Side-chain swaps in an antibody against archaeal Rpo5

The target was DNA-directed RNA polymerase subunit Rpo5, from Archaea: MSEDEIQINIFKSRLVPECRILSEDETIAFLEKFNISKQQLPRIHASDPVAKALEANSGDVMKITRKSKTAGLSNFYRLVVGVA

The starting antibody Fv, numbered sequentially along its heavy (H:) and light (L:) chains, was: VH: DVQLQESGPSLVKPSQTLSLTCSVTGDSVTSGIWSWIRKFPGNRLEYMGYVFDNDLTGYNPSLKSRISITRDTSKNQYYLDLNSVTTEDTATYYCANETDHYWGQGTLVTVSA VL: DIVLTQSPATLSVTPGNSVSLSCRASQSVNKLLHWYQQKSHESPRLLIKYASTRDSGIPSRFSGSGSGTDFTLSINSVETEDFGMYFCQQVRGQIQTFGGGTKLEIK

Predicted complex (target, then binder):
């Protein structure tokens, strides 16, 4: 499946949460607000289909807008690691 | 599209608790930074506080002993409780999402004997 | 607390002319500053986020610049719909603060 087809299929699926990459400034604001470092965030690998669809790079922070009844601190913010 | 709407009393007596509800559609309150901001007569804006993932909260120190912000994820709502109000708490109250910059329309609350 | 001082308090302008509004922070907020417009009886409208990034749907006549402690909102060729209050907001740290506002009014 081509990279473009993967991106299209992921965004059309009801099961894939809405996601975006935070800008550098958004990331700084988030980390400073909670006095945390990137290393304290849950991780997602750059090869993950969602991270790949967003063309995320190692060091990026992803925001996930998933509807869920349960959430821990930063469950909806993830640090991208590795190389796609 | 995302919509936030404030609801609650428009008139509260001094010493009572002001309780407001923010109803959210088009997004989920389970994720993100959900805040309350108020605008006093004379156009001064004051950030009151937020609720975040895992019910983590942060409050403006000027309100810390009087304020509580909570959420109910099953109703997709979050709430402001402000105790022991005085006439100085008369303001328009806004709910807002800090992460994606959505604001409610605001609700005027008057504190008067 | 990080104090934001906006100047001037009131700015009178003829439509078609350009203006600049100032916001100064008591300590560095890096680029973590937003600009809002608020008209009477409306909620604040985000114009510029993170000092210089225009929010979606905001006309290109609005622009922001600055970092650290000095920030400017520029409005090129002011239109009649632009009159109202303008607020800056710092978003560095847990508790945000707002400037006192600049009223943009017709000359």
């Amino acid at each position: 499946m081509s990279e473009d087809e993967i991106q299209i299929n992921i965004f059309k699926s009801r099961l894939v949460p809405e996601c975006r990459i935070l800008s550098e400034d958004e990331t700084i604001a988030f980390l400073e607000k909670f006095n945390i470092s990137k290393q304290q965030l849950p991780r997602i690998h750059a090869s993950d289909p969602v991270a790949k669809a967003l063309e995320a790079n190692s060091g990026d922070v992803m925001k996930i807008t998933r509807k869920s009844k349960t959430a821990g601190l930063s469950n909806f913010y993830r640090l991208v690691v590795g190389v796609a | 599209d995302v919509q936030l709407q404030e609801s609650g009393p428009s008139l509260v007596k001094p010493s009572q608790t002001l309780s407001l509800t923010c109803s959210v559609t088009g997004d989920s309150v389970t994720s993100g930074i959900w805040s309350w901001i108020r605008k006093f007569p004379g156009n001064r804006l004051e950030y009151m506080g937020y609720v975040f993932d895992n019910d983590l909260t942060g409050y403006n120190p000027s309100l810390k002993s009087r304020i509580s912000i909570t959420r109910d994820t099953s109703k997709n709502q979050y709430y402001l409780d402000l105790n022991s109000v005085t006439t100085e708490d008369t303001a328009t109250y806004y709910c807002a999402n800090e992460t994606d910059h959505y604001w409610g329309q605001g609700t005027l609350v008057t504190v008067s004997a | 607390d990080i104090v934001l001082t906006q100047s001037p308090a009131t700015l009178s302008v003829t439509p078609g002319n350009s203006v600049s509004l100032s916001c100064r922070a008591s300590q560095s907020v890096n680029k973590l500053l937003h600009w809002y417009q608020q008209k009477s009886h409306e909620s604040p409208r985000l114009l510029i986020k993170y000092a210089s990034t225009r929010d979606s749907g905001i006309p290109s006549r609005f622009s922001g610049s600055g970092s650290g402690t000095d920030f400017t909102l520029s409005i090129n060729s002011v239109e009649t719909e632009d009159f109202g209050m303008y607020f800056c907001q710092q978003v560095r740290g847990q508790i945000q603060t707002f400037g006192g506002g600049t009223k943009l009014e017709i000359k």

None of these antibodies was made or tested, and every structure and binding effect described here is a prediction.

The first candidate changed H: asparagine 54 to isoleucine in CDR-H2, and predicted binding was essentially unchanged. The asparagine had only grazed the target's Ala71, Gly72 and Leu73, whereas the isoleucine rested against Gly72. Nonpolar contact with a residue that has no side chain apparently offered little, and the starting design remained the baseline.

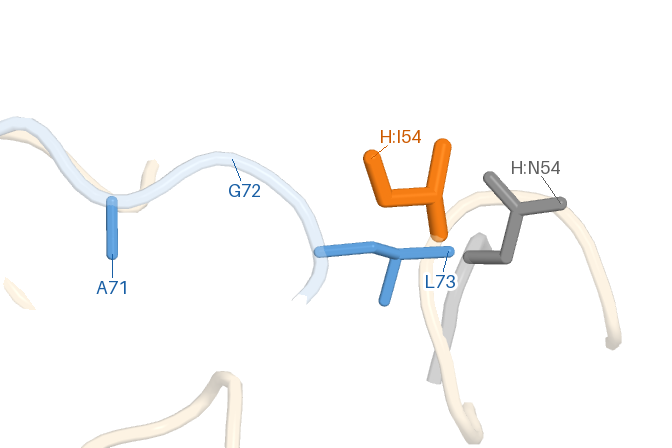
H: asparagine 54 to isoleucine near Ala71, Gly72 and Leu73, with the old side chain gray, the new one orange and target residues blue. Throughout, dashed lines are the polar contacts of just the one model drawn; the text follows the consensus of the predictions, so the two can differ.

Swapping L: leucine 32 to valine in CDR-L1 was computed to be strongly unfavorable. The leucine had packed against Ala29 on a target helix, and with valine no reliable bound arrangement emerged. Alanine projects very little, so the binder probably needed the longer side chain to reach it. The leucine stayed.

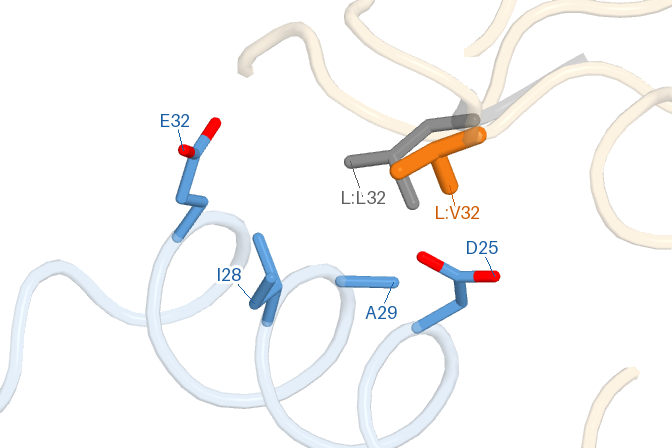
L: leucine 32 to valine, overlaid on the earlier pose, with Asp25, Ile28, Ala29 and Glu32.

With L: tyrosine 50 to leucine in CDR-L2, predicted affinity was far lower. The tyrosine had lain against Asp25 and Glu26 of the same helix, while the variant could not be placed with confidence. A broad ring with a polar tip may suit that acidic surface better than a purely nonpolar branch. The swap was dropped.

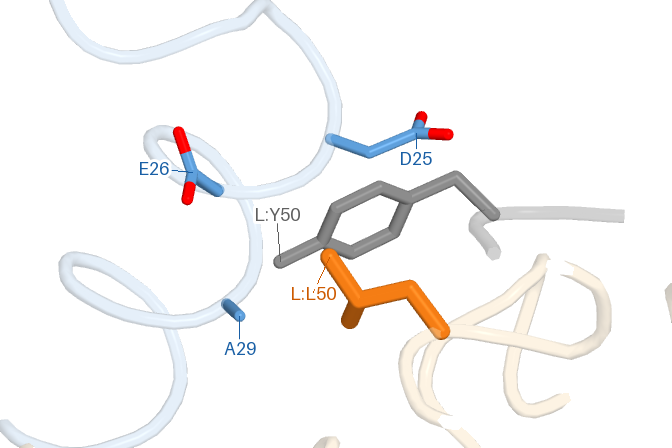
L: tyrosine 50 to leucine beside Asp25, Glu26 and Ala29.

Changing H: leucine 56 to valine in CDR-H2 made no real difference to predicted binding. The leucine had touched the target's Phe34, and the shorter valine kept no consistent contact, suggesting that this touch was dispensable. With nothing gained, the baseline kept leucine.

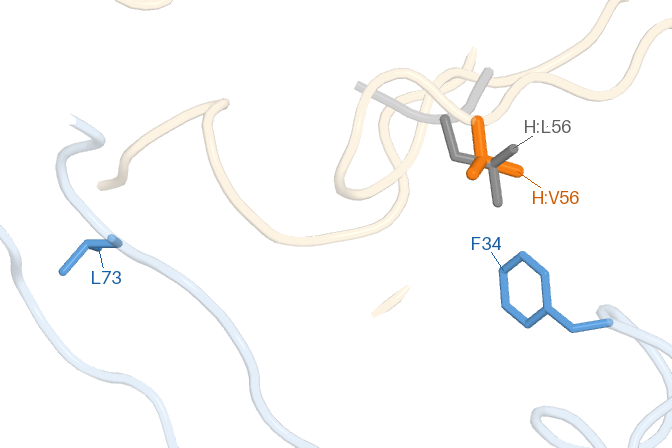
H: leucine 56 to valine near Phe34 and Leu73.

The next candidate, H: leucine 56 to threonine, was inferior by the score and was set aside. Where leucine had met Phe34, threonine left the binding geometry uncertain. It resembles valine with a hydroxyl replacing one methyl, so polarity near the phenylalanine ring was a possible cause.

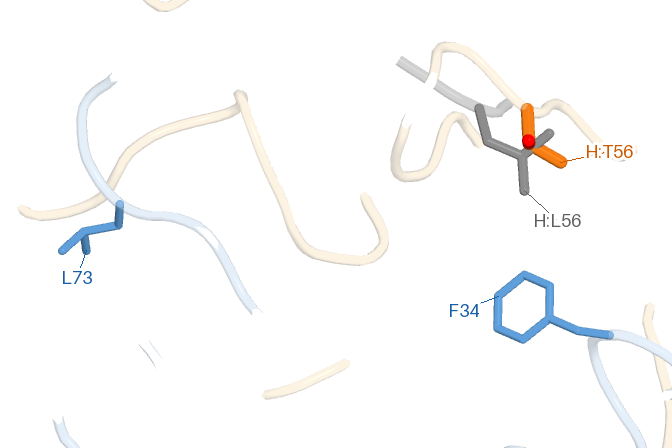
H: leucine 56 to threonine near Phe34 and Leu73.

In CDR-L3, L: glycine 93 to isoleucine gave much weaker predicted binding. The glycine had just brushed the target's Glu32 and Lys33, and the variant had no dependable pose. A bulky, branched residue may have crowded the helix or denied the loop a bend that glycine allows. Glycine was retained.

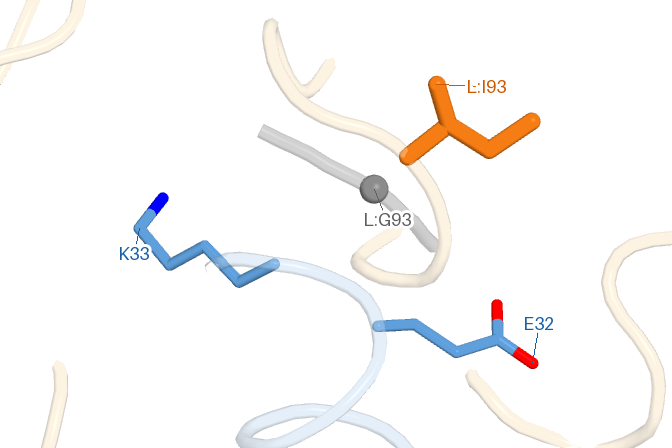
L: glycine 93 to isoleucine, overlaid on the earlier pose, with Glu32 and Lys33.

Replacing L: tyrosine 50 with proline was heavily disfavored by the calculation and was not kept. The ring that had covered Asp25 and Glu26 was gone, and no convincing complex resulted. Proline also constrains the backbone, but since leucine had fared badly too, losing the tyrosine seemed the common cause.

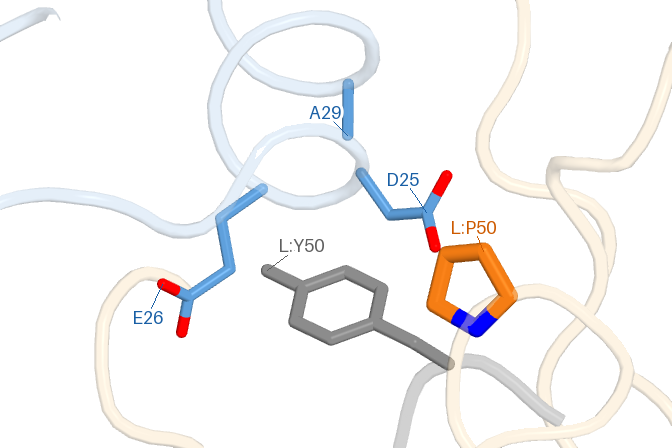
L: tyrosine 50 to proline beside Asp25, Glu26 and Ala29.

For H: phenylalanine 52 to valine in CDR-H2, predicted affinity was much lower. The phenylalanine had nestled among Phe30 and Phe34 of the target helix and Leu73 and Tyr77 of the strand region. Valine, which yielded no trustworthy pose, was presumably too small to span this hydrophobic patch. The baseline stood.

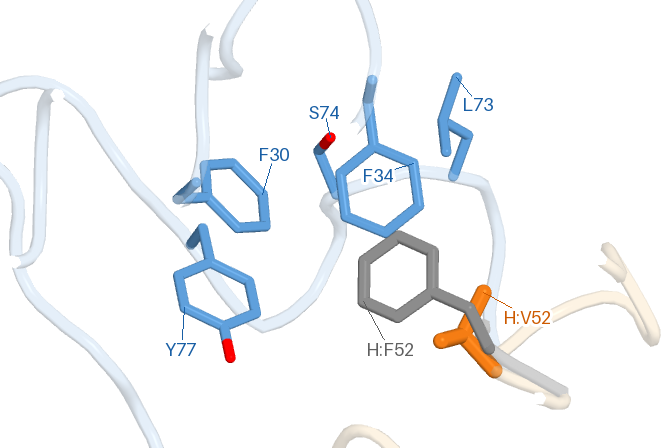
H: phenylalanine 52 to valine, overlaid on the earlier pose, with Phe30, Phe34, Leu73 and Tyr77.

One candidate combined L: leucine 32 to lysine with L: glycine 93 to isoleucine, and it was far inferior by the score. It disturbed both the packing on Ala29 and the close approach to Glu32 and Lys33, and its placement was unresolved. The isoleucine alone had been very damaging, so the lysine's effect could not be judged. Neither was adopted.

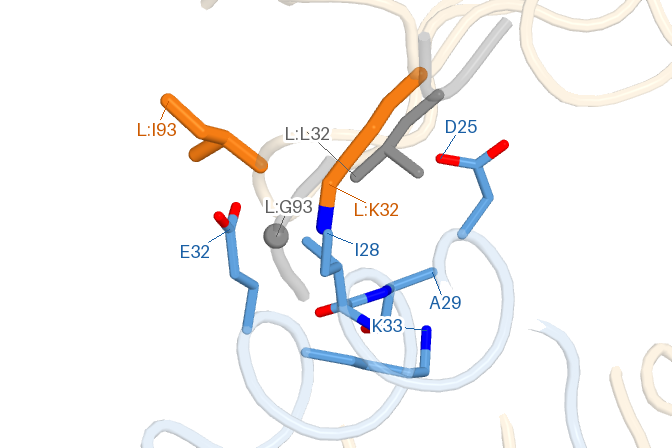
L: leucine 32 to lysine and L: glycine 93 to isoleucine, overlaid on the earlier pose, with Ala29, Glu32 and Lys33.

In CDR-H1, H: serine 31 to glycine together with H: glycine 32 to proline was computed to be highly unfavorable. The serine had leaned on the target's Phe76 and the original glycine had skimmed Tyr77, but the variant lacked a credible pose. Moving a flexible residue and adding a rigid one may have reshaped the loop, though this candidate alone could not separate the two effects. It was discarded.

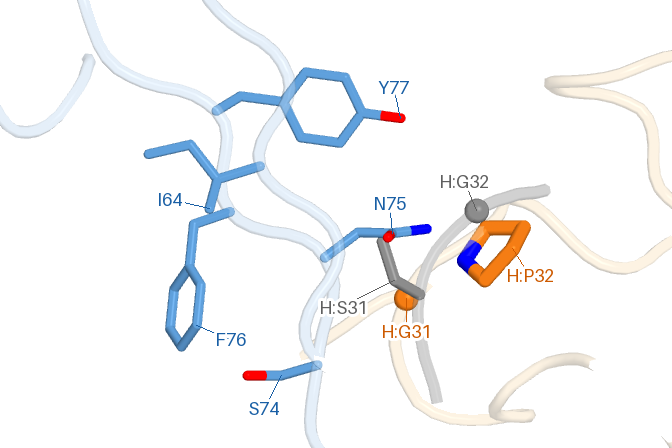
H: serine 31 to glycine and H: glycine 32 to proline near Asn75, Phe76 and Tyr77.

Predicted binding was weaker for H: leucine 56 to alanine, so leucine again stayed. Alanine removed most of the side chain that had met Phe34, and the complex became uncertain. Valine had lost that contact harmlessly, so contacts alone did not explain this. Taken with threonine, it suggested that the position wanted some purely nonpolar bulk.

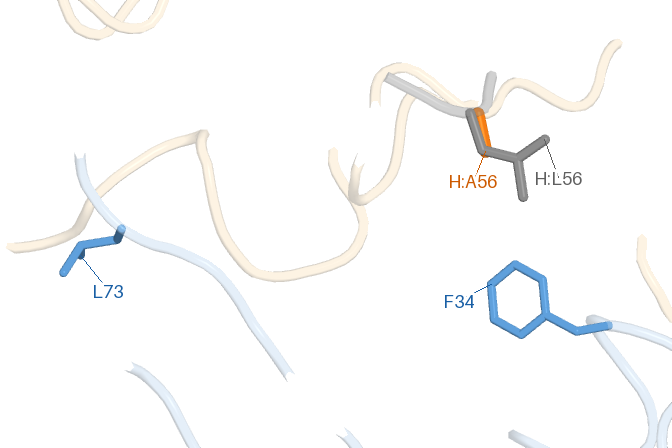
H: leucine 56 to alanine near Phe34 and Leu73.

On its own, H: serine 31 to glycine was favored by the calculation and became the new baseline. The serine's packing on Phe76 gave way to a hydrogen bond from the glycine backbone to Tyr77. H:Thr30 took over the contact with Phe76, and H:Asp53 gained a hydrogen bond to the backbone of Asn75. Glycine's flexibility probably let the loop settle against the strand. The result also implicated the proline in the earlier pair.

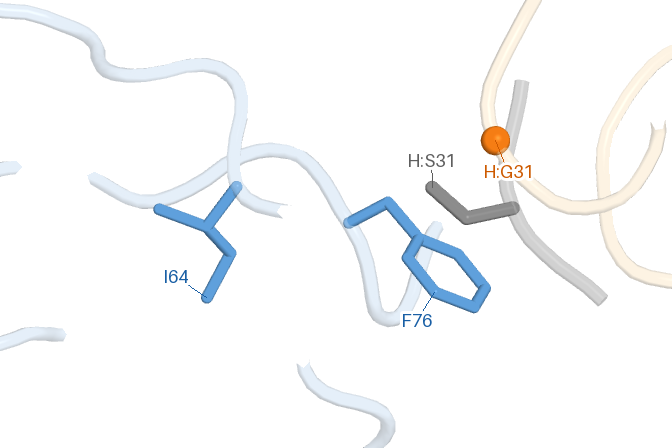
H: serine 31 to glycine near Ile64 and Phe76.

Next door, H: threonine 30 to alanine left predicted affinity about level. Alanine packed against Phe76 as threonine had, so the hydroxyl and extra methyl seemed to add little. The swap was not carried forward.

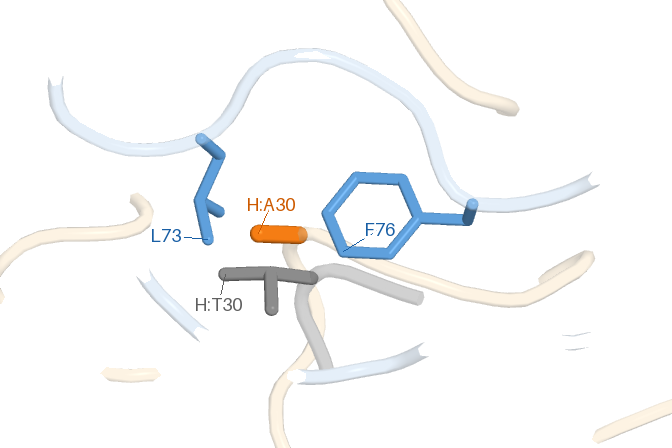
H: threonine 30 to alanine near Leu73 and Phe76.

The calculation strongly disfavored L: tyrosine 50 to lysine, and the baseline held. A positive charge might have complemented Asp25 and Glu26, yet no settled pose replaced the tyrosine's packing. As with leucine and proline, the missing aromatic surface was the likely problem.

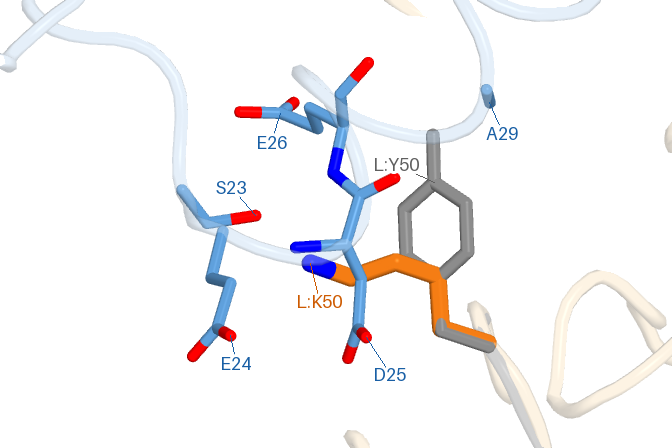
L: tyrosine 50 to lysine, overlaid on the earlier pose, with Asp25, Glu26 and Ala29.

Pairing H: threonine 99 to valine in CDR-H3 with L: glutamine 96 to tyrosine in CDR-L3 produced stronger predicted binding, and both entered the baseline. Valine kept the backbone hydrogen bond to the target's Arg20 but, lacking a hydroxyl, lost the one to Tyr77. The glutamine had made no lasting contact, whereas the longer tyrosine hydrogen-bonded to Lys33.

Contacts shifted elsewhere too. H:Asp27 hydrogen-bonded to Asn75, and H:Ser28 packed on Leu73 and bonded to its backbone. Meanwhile H:Thr30 left Phe76, H:Phe52 left Ser74, and H:Asp53 lost its bond to Asn75. Neither swap was tried alone, so the gain belonged to the pair.

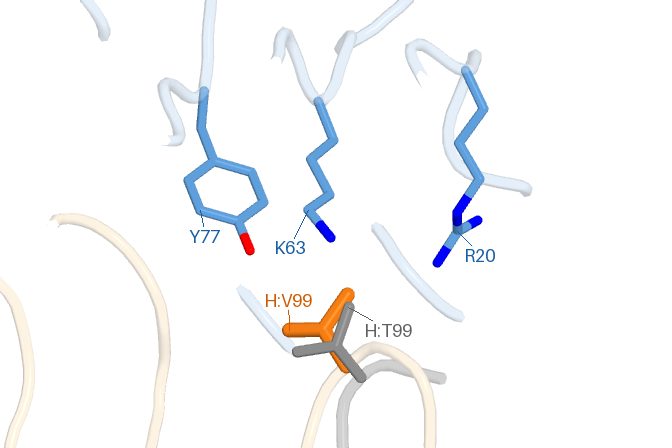
H: threonine 99 to valine with Arg20, Lys63 and Tyr77.

Changing L: tyrosine 96 to glutamate lowered predicted affinity. A salt bridge to Lys33 replaced the hydrogen bond, and H:Val99 lost its backbone bond to Arg20. H:Glu98 had paired with that lysine in the starting design, so a second carboxylate may have brought more repulsion and desolvation cost than attraction. Tyrosine was kept.

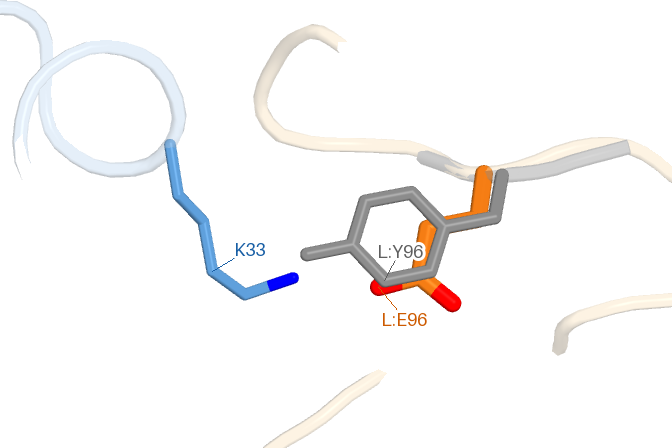
L: tyrosine 96 to glutamate beside Lys33.

Back in CDR-H1, H: glycine 32 to aspartate was computed to be favorable and joined the baseline. The glycine had made only glancing contact with Asn75. Aspartate formed a salt bridge with the target's Lys63, packed against Asn75 and Tyr77, and hydrogen-bonded to Tyr77. H:Val99 lost its bond to Arg20 here too, apparently an affordable loss. Unlike proline, aspartate offered a carboxylate to match the neighboring amine and hydroxyl, which plausibly explained the gain.

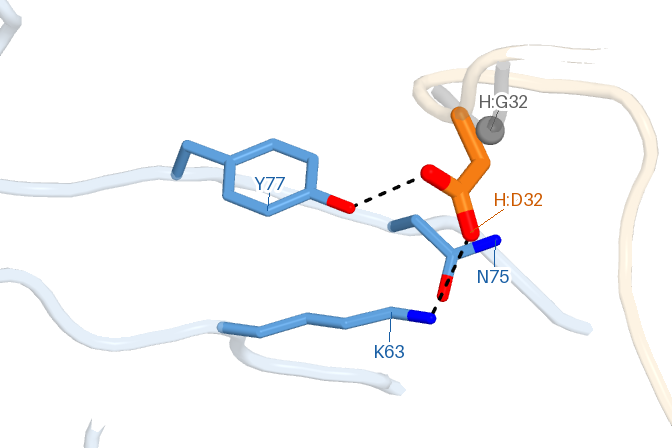
H: glycine 32 to aspartate with Lys63, Asn75 and Tyr77.

That candidate was the best overall, with a confidently modelled interface and much stronger predicted binding than the start. It carried H:Gly31, H:Asp32, H:Val99 and L:Tyr96.

Its sequence was: VH: DVQLQESGPSLVKPSQTLSLTCSVTGDSVTGDIWSWIRKFPGNRLEYMGYVFDNDLTGYNPSLKSRISITRDTSKNQYYLDLNSVTTEDTATYYCANEVDHYWGQGTLVTVSA VL: DIVLTQSPATLSVTPGNSVSLSCRASQSVNKLLHWYQQKSHESPRLLIKYASTRDSGIPSRFSGSGSGTDFTLSINSVETEDFGMYFCQQVRGQIYTFGGGTKLEIK

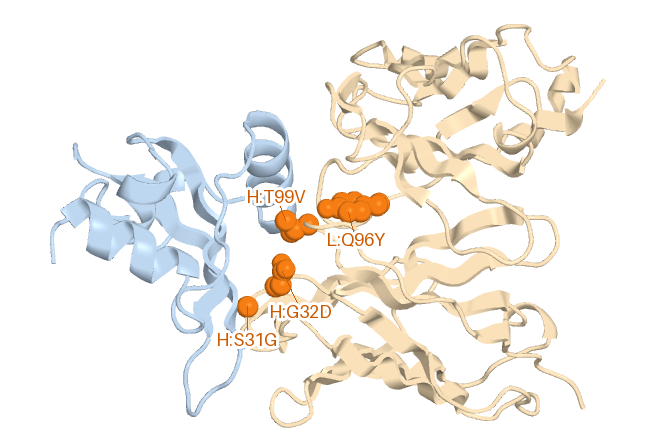
The final complex, with the target pale blue, the binder pale orange and side chains that differ from the start shown as orange spheres.

Against Rpo5, the predictions favored a binder that covered the helix with large side chains: aromatic H:Phe52 on Phe30 and Phe34, aromatic L:Tyr50 on Asp25 and Glu26, and L:Leu32 reaching Ala29. H:Ile33, H:Tyr50 and H:Leu56 added packing around Phe34, with valine tolerated at H:56.

Charged partners completed the modelled interface, with H:Glu98 at Lys33, L:Arg92 at Glu32, H:Asp100 at Arg20 and Lys63, and H:Asp32 at Lys63, though only the last was probed by a swap. Lys33 also bonded to H:Tyr47 and the backbone of L:Gln94. Along the strand, the predictions favored glycine at H:31 in a loop whose H:Asp27, H:Ser28 and H:Thr30 hydrogen-bonded to Asn75. They also favored H:Val99 and L:Tyr96 as a pair, although neither was among the final model's firm contacts.

The calculations argued against replacing H:Phe52 or L:Tyr50 with the nonaromatic residues tried, shortening L:Leu32, and making H:56 tiny or polar. They also disfavored bulk at L:93, proline at H:32, and another acid aimed at Lys33 from L:96.